# Reshaping a helical minibinder against a DUF3888 protein

The starting design is an 86-residue minibinder that lays its third helix against a helix and neighbouring loops of its target, a DUF3888 domain-containing protein from Paenibacillus sp. NEAU-GSW1. All structures and binding outcomes here are computed predictions, not measurements.

Target sequence: MKKTLIMLVIFGTFFSCFTDVNAKPTNDNQVNCDTLEAMFITLLNPLSVEIILERIGGQGMSYSLSDAKILDIERPEVGGFRFITTIRYNSYTGPHNPPYGIEILTYDITASGAKLLNYTHKIIN

Starting binder sequence: NPEDSPELREYVRREIEKVRREVEREGRRPIHRPAAAQFLEQLDDFARQLEQADAAEARKIEDDLINQTPQFKVRLRFAERRAAAQ

Predicted starting complex, target first:
């Protein structure tokens, strides 16, 4: 019974970091997961903006970074420095008007940079 | 002072006007005019939304402004590329 409770607490702590429900303030150089995600998305944006606007810019559509999310990070080799990263961006027309869209980009990220593996565009009805 | 909505609104207003001046300058070139006109319309809408914005709304407008500026520059570059291909 006590071992089961300890496992649930540990699992909840790990899940809290990924779900951004961790309200614990950081006072000793720990990096907040939300801040790291936002910084990474910001750093990647010079690549994403070219790719996305090449696809949807002609339709008058734009996207926002403030609600962009990393959906998945796959690290094929334990301890390796290759990351298959999938990011969702939310697109819109004019000043946040419909039609809205979803832009899902999958990147192959290595020490040599990032390369687009896949792009999916979907209009939201 | 993070709780001072009037100071934040004034800061964001100044940032919108700084971007507007750049967009107007870029729009003097005919090949840039469609992209500039589109972004000027968005900037006008940001300014209207800002008039009665609370702190959270003003920060969202600032974020939108920051996000849209790189997209504008890419649209200018695409317009130049299309004109060069003709």
């Amino acid at each position: 019974m006590k071992k089961t409770l300890i496992m649930l607490v540990i699992f909840g702590t790990f899940f809290s970091c990924f779900t951004d429900v961790n309200a614990k303030p950081t006072n000793d150089n720990q990096v907040n997961c939300d801040t790291l995600e936002a910084m990474f998305i910001t750093l990647l944006n010079p690549l994403s903006v070219e790719i996305i606007l090449e696809r949807i810019g002609g339709q008058g559509m734009s996207y926002s970074l403030s609600d962009a999310k990393i959906l998945d990070i796959e690290r094929p080799e334990v301890g390796g420095f290759r990351f298959i990263t999938t990011i969702r961006y939310n697109s819109y027309t004019g000043p946040h008007n419909p039609p809205y869209g979803i832009e899902i980009l999958t990147y192959d990220i290595t020490a040599s940079g990032a390369k687009l593996l896949n792009y999916t565009h979907k209009i939201i009805n | 002072n993070p709780e001072d909505s009037p100071e934040l609104r004034e800061y964001v207003r100044r940032e919108i006007e700084k971007v507007r001046r750049e967009v107007e300058r870029e729009g003097r070139r005919p090949i840039h005019r469609p992209a500039a006109a589109q972004f000027l319309e968005q900037l006008d809408d940001f300014a209207r939304q800002l008039e009665q914005a609370d702190a959270a709304e003003a920060r969202k407008i600032e974020d939108d402004l920051i996000n849209q500026t790189p997209q504008f520059k890419v649209r200018l570059r695409f317009a130049e590329r299309r004109a060069a291909a003709q």

On binder helix 3, Gln71 and Val74 cover the target's Val49 and Leu53, and Phe78 rests on its Leu53 and Glu54. Binder Arg77 and Arg81 form salt bridges with target Glu50 and Glu54, respectively. Toward the target's loops, binder Gln68, Gln71 and Arg75 supply hydrogen bonds, while Asn67 leans on target Leu65. From helix 2, Asp45 touches target Pro95.

Each step makes one or two replacements in the parent, meaning the best design so far.

## Helix 3 and the target's hydrophobic patch

Step 1 changes binder Val74 to Leu, and the design ranks worse. Valine sits against target Val49 and Leu53, whereas the leucine variant cannot be placed on the target with confidence. The longer side chain may crowd this spot, though there is no reliable structure to confirm it. Val74 stays.

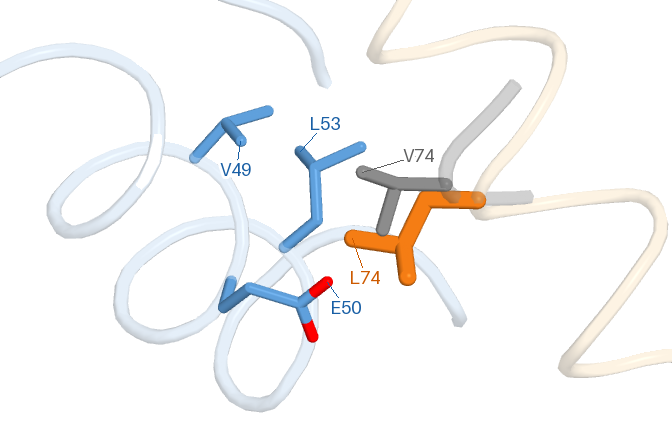
Binder Val74 to Leu, with the old side chain in gray, the new one in orange, and target Val49, Glu50 and Leu53 in blue. Dashes in these pictures mark polar contacts in a single prediction; the description keeps to bonds found in a majority of the models.

Step 2, binder Gln71 to Asn, is expected to give a far weaker binder. Glutamine lies against target Val49, Leu53 and Tyr63 and hydrogen-bonds to the Tyr63 backbone; the variant has no dependable binding geometry. Asparagine has the same amide on a chain one carbon shorter, so it plausibly lacks the reach. The parent is kept.

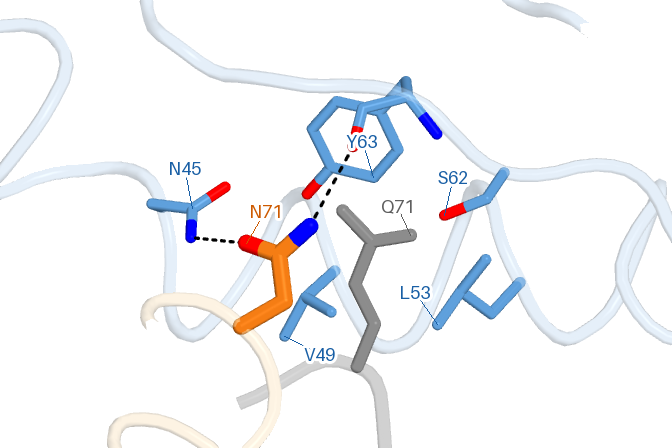
Binder Gln71 to Asn, with target Val49, Leu53, Ser62 and Tyr63.

In step 3, binder Arg75 to Gln underperforms in silico. Arginine crosses target Leu53 and hydrogen-bonds to Ser62 and the Met61 backbone. Glutamine instead settles against target Gly57 and bonds to its backbone. This shorter, neutral side chain seems a poor substitute for one that reaches further along the loop, and it is dropped.

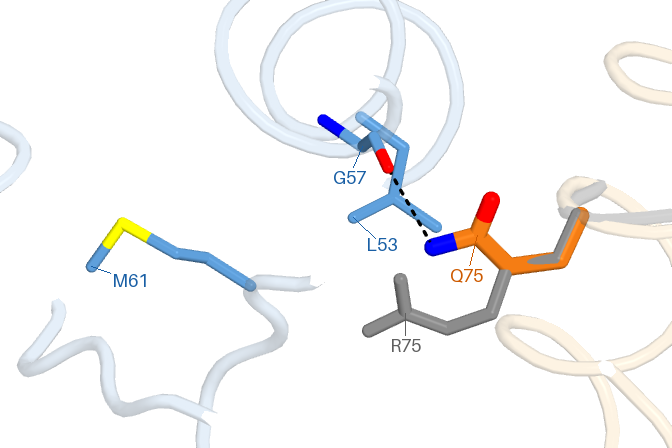
Binder Arg75 to Gln near target Leu53, Gly57 and Met61, with the old binder overlaid on the new pose.

## Along the target's loops

Step 4 combines binder Leu8 to Arg with Asp45 to Ala, and the pair ranks better. Position 8, on helix 1, has no lasting contact with the target in either form. At position 45, alanine touches target Pro95 as aspartate did. A small, helix-favoring residue there could help, as could a more polar helix 1, but the contacts do not settle which matters. Both replacements enter the parent.

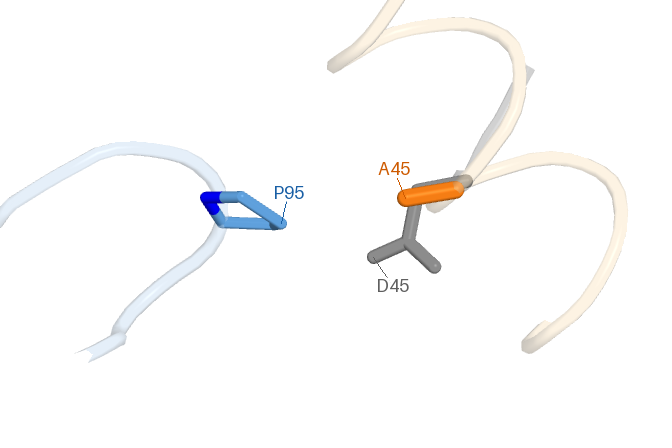
Binder Asp45 to Ala beside target Pro95.

Step 5 changes binder Asn67 to Gln and Pro70 to Leu, and the result outperforms the parent in silico. Gln67 stays against target Leu65 and adds a hydrogen bond to target Asn45. Where proline only grazes target Asn45 and Val49, leucine rests on Val49. Elsewhere, binder Gln38 meets target Gly60, binder Gln68 bonds to the target's Tyr63 backbone, and binder Phe78 reaches target Glu50.

Proline lacks the backbone NH that a helix uses for hydrogen bonding, so its removal may also steady helix 3. The effects of the two replacements cannot be separated, and both are carried forward.

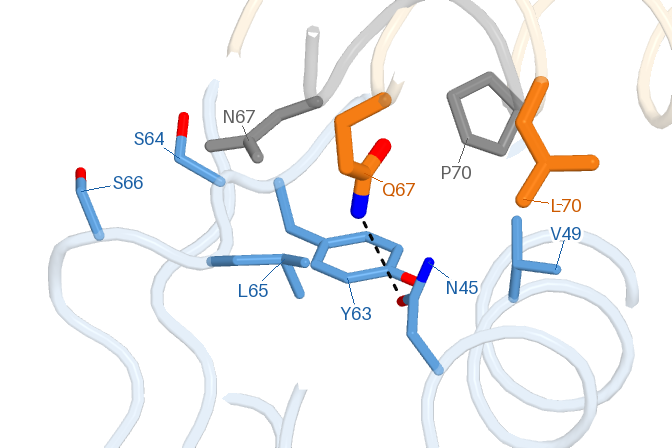
Binder Asn67 to Gln and Pro70 to Leu, with target Asn45, Val49, Tyr63 and Leu65.

With binder Gln38 to Arg and Gln68 to Val, step 6 ranks far worse. In the parent, Gln38 nestles against target Gly60 and Gly94 and bonds to the Gly60 backbone; arginine only brushes Gly60. Binder Gln68 hydrogen-bonds to target Tyr92 and the Tyr63 backbone, while valine holds no steady contact.

Binder Gln71 also loses its packing against target Tyr63. New bonds from binder Gln71 to target Ser62 and from binder Arg75 to the target's Gly57 backbone apparently do not compensate. The lost amide contacts are a likely cause, though either replacement could dominate. Neither is kept.

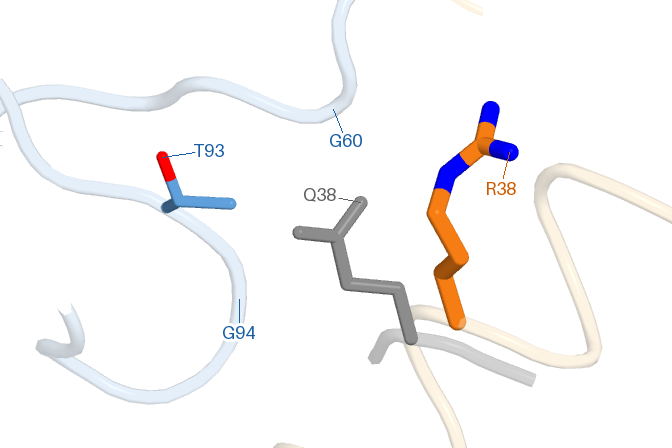
Binder Gln38 to Arg, with target Gly60, Thr93 and Gly94.

Step 7 takes binder Ala45 to Glu and Leu70 to Val, leaving the ranking about the same. Glutamate lies against target Pro95, which alanine only skims in this parent, and valine preserves the contact with target Val49. Binder Gln67 moves its hydrogen bond from target Asn45 to the Leu65 backbone. Since an acid seems tolerated at binder position 45, charge removal is a doubtful explanation for step 4. The parent retains Ala45 and Leu70.

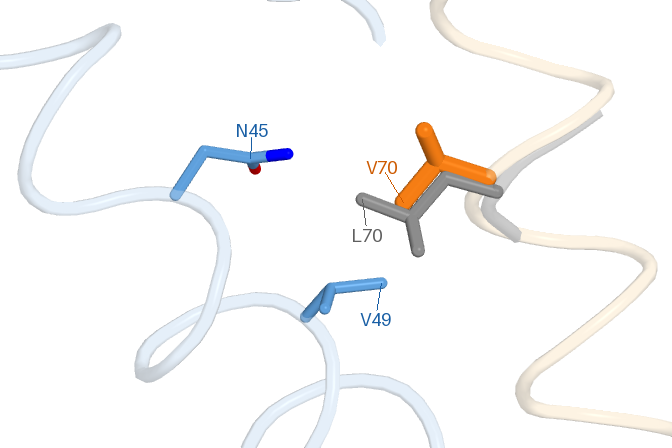
Binder Leu70 to Val, with target Asn45 and Val49.

## The rim and the supporting helices

Step 4 shows how hard paired changes are to interpret; step 8 makes a single one, binder Phe39 to Leu, and ranks about level with the parent. Neither side chain on helix 2 engages the target steadily. Binder Arg75 gains a bond to the target's Gly57 backbone without evident benefit, and Phe39 remains.

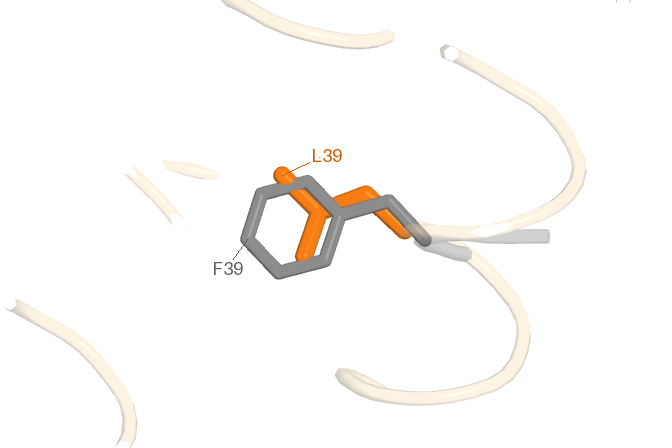
Binder Phe39 to Leu, with no target residue near enough to draw.

Changing binder Ile31 to Val in step 9 makes little difference in silico. This helix 2 position has no persistent target contact before or after, and the binder appears to tolerate losing a methyl group. The parent is unchanged.

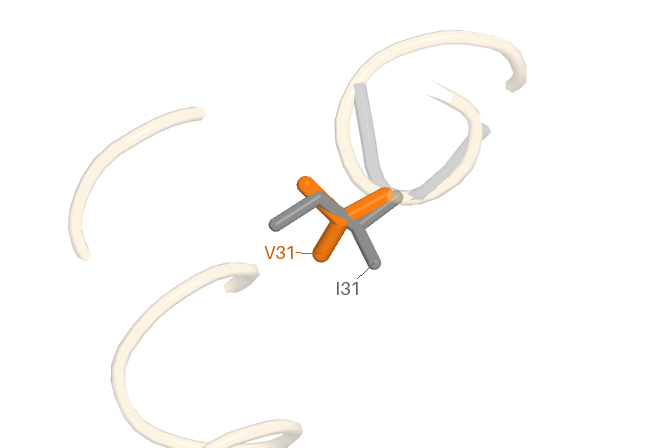
Binder Ile31 to Val, with no target residue in drawing range.

Step 10, binder Arg82 to Gln, is expected to bind about as well as the parent. Near the end of helix 3, neither residue keeps hold of the target, which suggests that this positive charge contributes little. Arg82 stays.

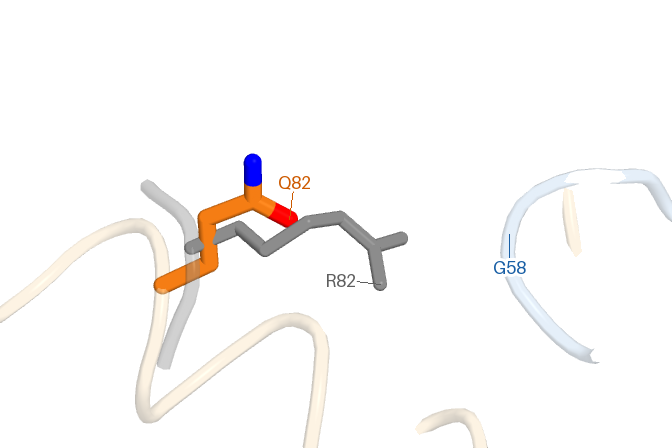
Binder Arg82 to Gln, with target Gly58.

In step 11, binder Glu41 to Tyr ranks much the same. Both side chains lean on target Pro95, and binder Ala45 also closes onto that proline in the variant. Aromatic rings often stack well on proline, but no advantage emerges here, so Glu41 is retained.

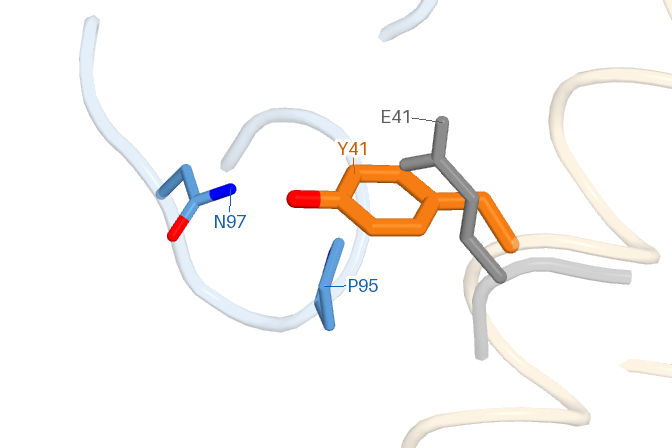
Binder Glu41 to Tyr, with target Pro95 and Asn97.

Step 12 changes binder Val23 to Ala and is expected to yield a stronger binder. Neither residue, on helix 1, makes steady contact with the target, yet the interface shifts. Binder Gln42 and Gln68 gain hydrogen bonds to target Ser62, and binder Gln67 trades its bond with target Asn45 for one with the Leu65 backbone. Binder Gln38 loses its bond to the target's Gly60 backbone, and binder Leu70 lifts off target Val49.

The effect is presumably indirect: a smaller, helix-favoring residue may let the helices settle differently. Ala23 joins the parent.

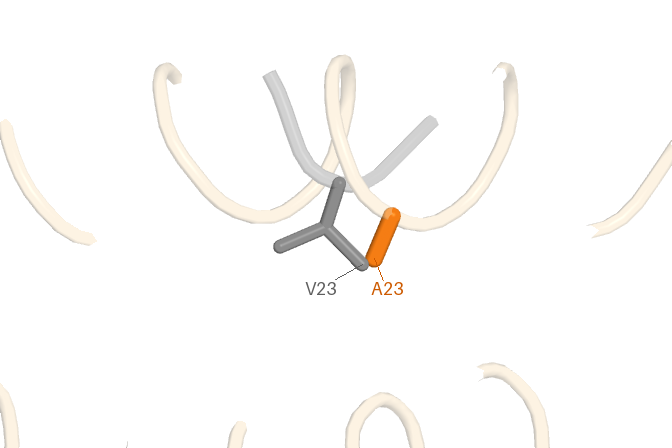
Binder Val23 to Ala, with no target residue close enough to show.

## Around the target's Ser62 and Pro95

Step 13, binder Arg75 to Lys, outperforms the parent in silico. Lysine keeps arginine's contact with target Gly57 and its hydrogen bonds to Ser62 and the Met61 backbone, and adds packing against target Leu53. Its slender, flexible chain may follow the hydrophobic surface more closely while still delivering a charged donor to the loop. Lys75 is carried forward.

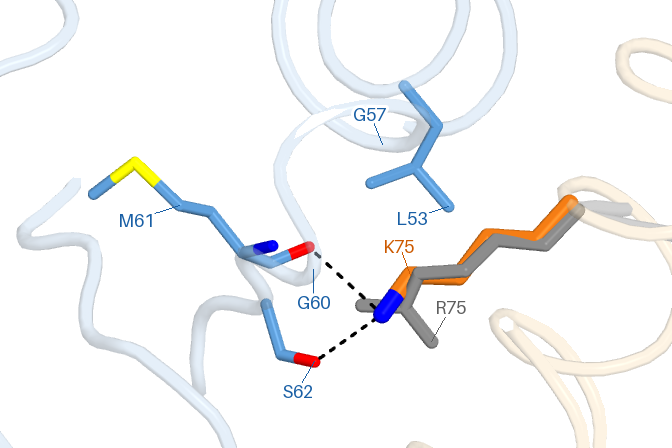
Binder Arg75 to Lys, with target Leu53, Gly57, Met61 and Ser62.

Step 14 pairs binder Glu41 to Leu with Gln42 to Asn, and the design ranks far worse. Leucine hardly reaches target Pro95, on which glutamate rests. Binder Gln42 lies against target Gly94 and Pro95 and bonds to the Gly94 backbone; asparagine keeps only the proline contact. On helix 3, Gln68 loses its bond to the target's Tyr63 backbone, and Gln67 switches from the target's Leu65 backbone back to Asn45. A looser hold by helix 2 may unsettle its neighbour, but neither replacement can be blamed alone. Both are discarded.

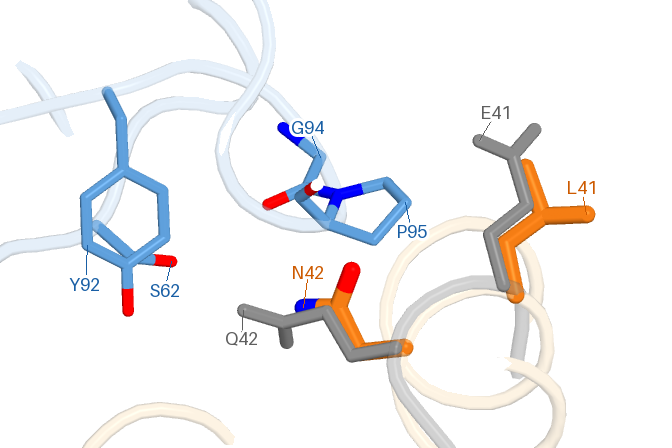
Binder Glu41 to Leu and Gln42 to Asn, with target Ser62, Tyr92, Gly94 and Pro95.

A far weaker binder is expected from step 15, binder Lys75 to His. Like lysine, histidine touches target Leu53 and Gly57 and bonds to Ser62 and the Met61 backbone. The only loss is the bond from binder Gln68 to target Ser62, so the contacts scarcely explain so large a drop. Histidine is shorter, stiffer and mostly neutral, which, together with step 3, suggests that reach and positive charge matter here. Lys75 stays.

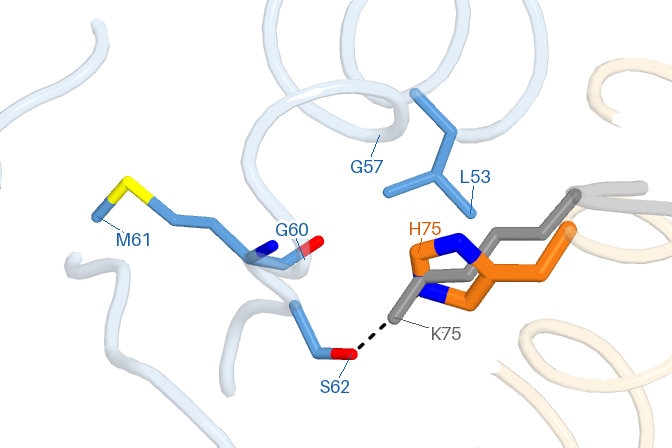
Binder Lys75 to His, with target Leu53, Gly57, Met61 and Ser62.

Step 16 changes binder Glu41 to Val and Gln71 to Ile, and underperforms in silico. Valine still touches target Pro95. Isoleucine keeps glutamine's contacts with target Leu53 and Tyr63 and adds Val49 and Ser62, but its side chain cannot hydrogen-bond to the Tyr63 backbone.

Binder Lys75 loses its bond to target Ser62, binder Gln42 leaves target Pro95, and binder Gln67 swaps its bond to the target's Leu65 backbone for one to Asn45. In return, binder Ala45 meets target Pro95 and binder Asp64 bonds to target Ser64. Extra packing at position 71 probably cannot make up for the amide, although the valine may share responsibility. The parent stands.

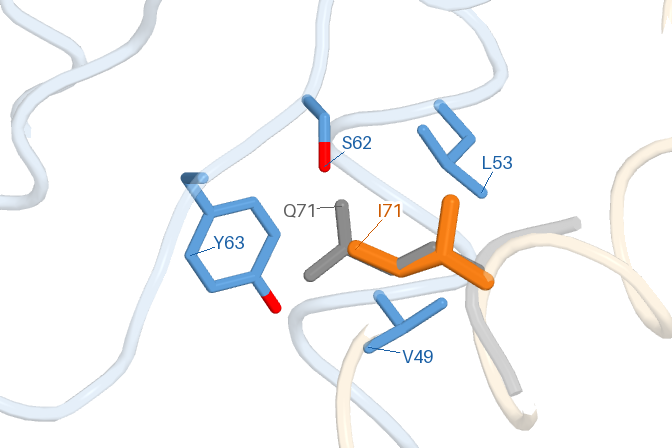
Binder Gln71 to Ile, with target Val49, Leu53, Ser62 and Tyr63.

## The whole interface

The best design overall comes from step 13 and ranks far better than the start, with a confidently predicted interface. It carries Leu8 to Arg, Val23 to Ala, Asp45 to Ala, Asn67 to Gln, Pro70 to Leu and Arg75 to Lys.

Final binder sequence: NPEDSPERREYVRREIEKVRREAEREGRRPIHRPAAAQFLEQLDAFARQLEQADAAEARKIEDDLIQQTLQFKVKLRFAERRAAAQ

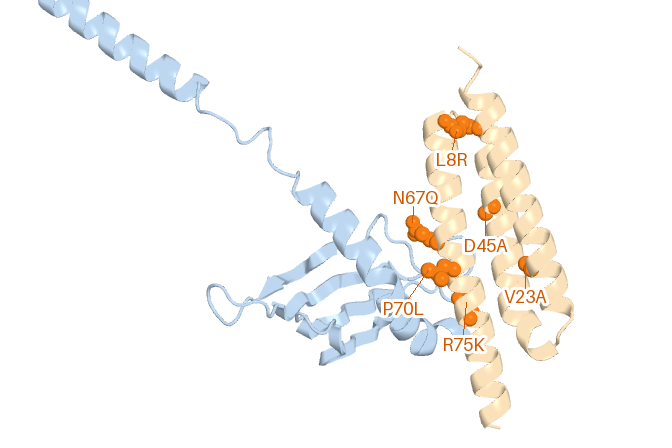
The final complex, with the target in pale blue, the binder in pale orange, and side chains that differ from the start as orange spheres.

Against the target's helix, the predictions favor compact hydrophobic cover. Binder Val74 lies over target Val49 and Leu53, with the aromatic Phe78 alongside, and binder Arg77 pairs with target Glu50. Against the loops, they favor polar side chains long enough to reach exposed backbone: binder Gln38 and Gln42 for target Gly94, binder Gln68 and Gln71 for target Tyr63, and binder Gln67 for target Leu65. Binder position 75 does best with a long, positive side chain, lysine ahead of arginine. Away from the interface, alanine is preferred to valine at position 23, while the replacements tried at 31, 39 and 82 matter little.

The predictions argue against leucine at binder position 74, asparagine at 71, and glutamine or histidine at 75. With less certainty, because the evidence comes from paired replacements, they also discourage proline at 70 and giving up the glutamines at 38, 42 and 68, or trading the amide at 71 for a purely hydrophobic side chain.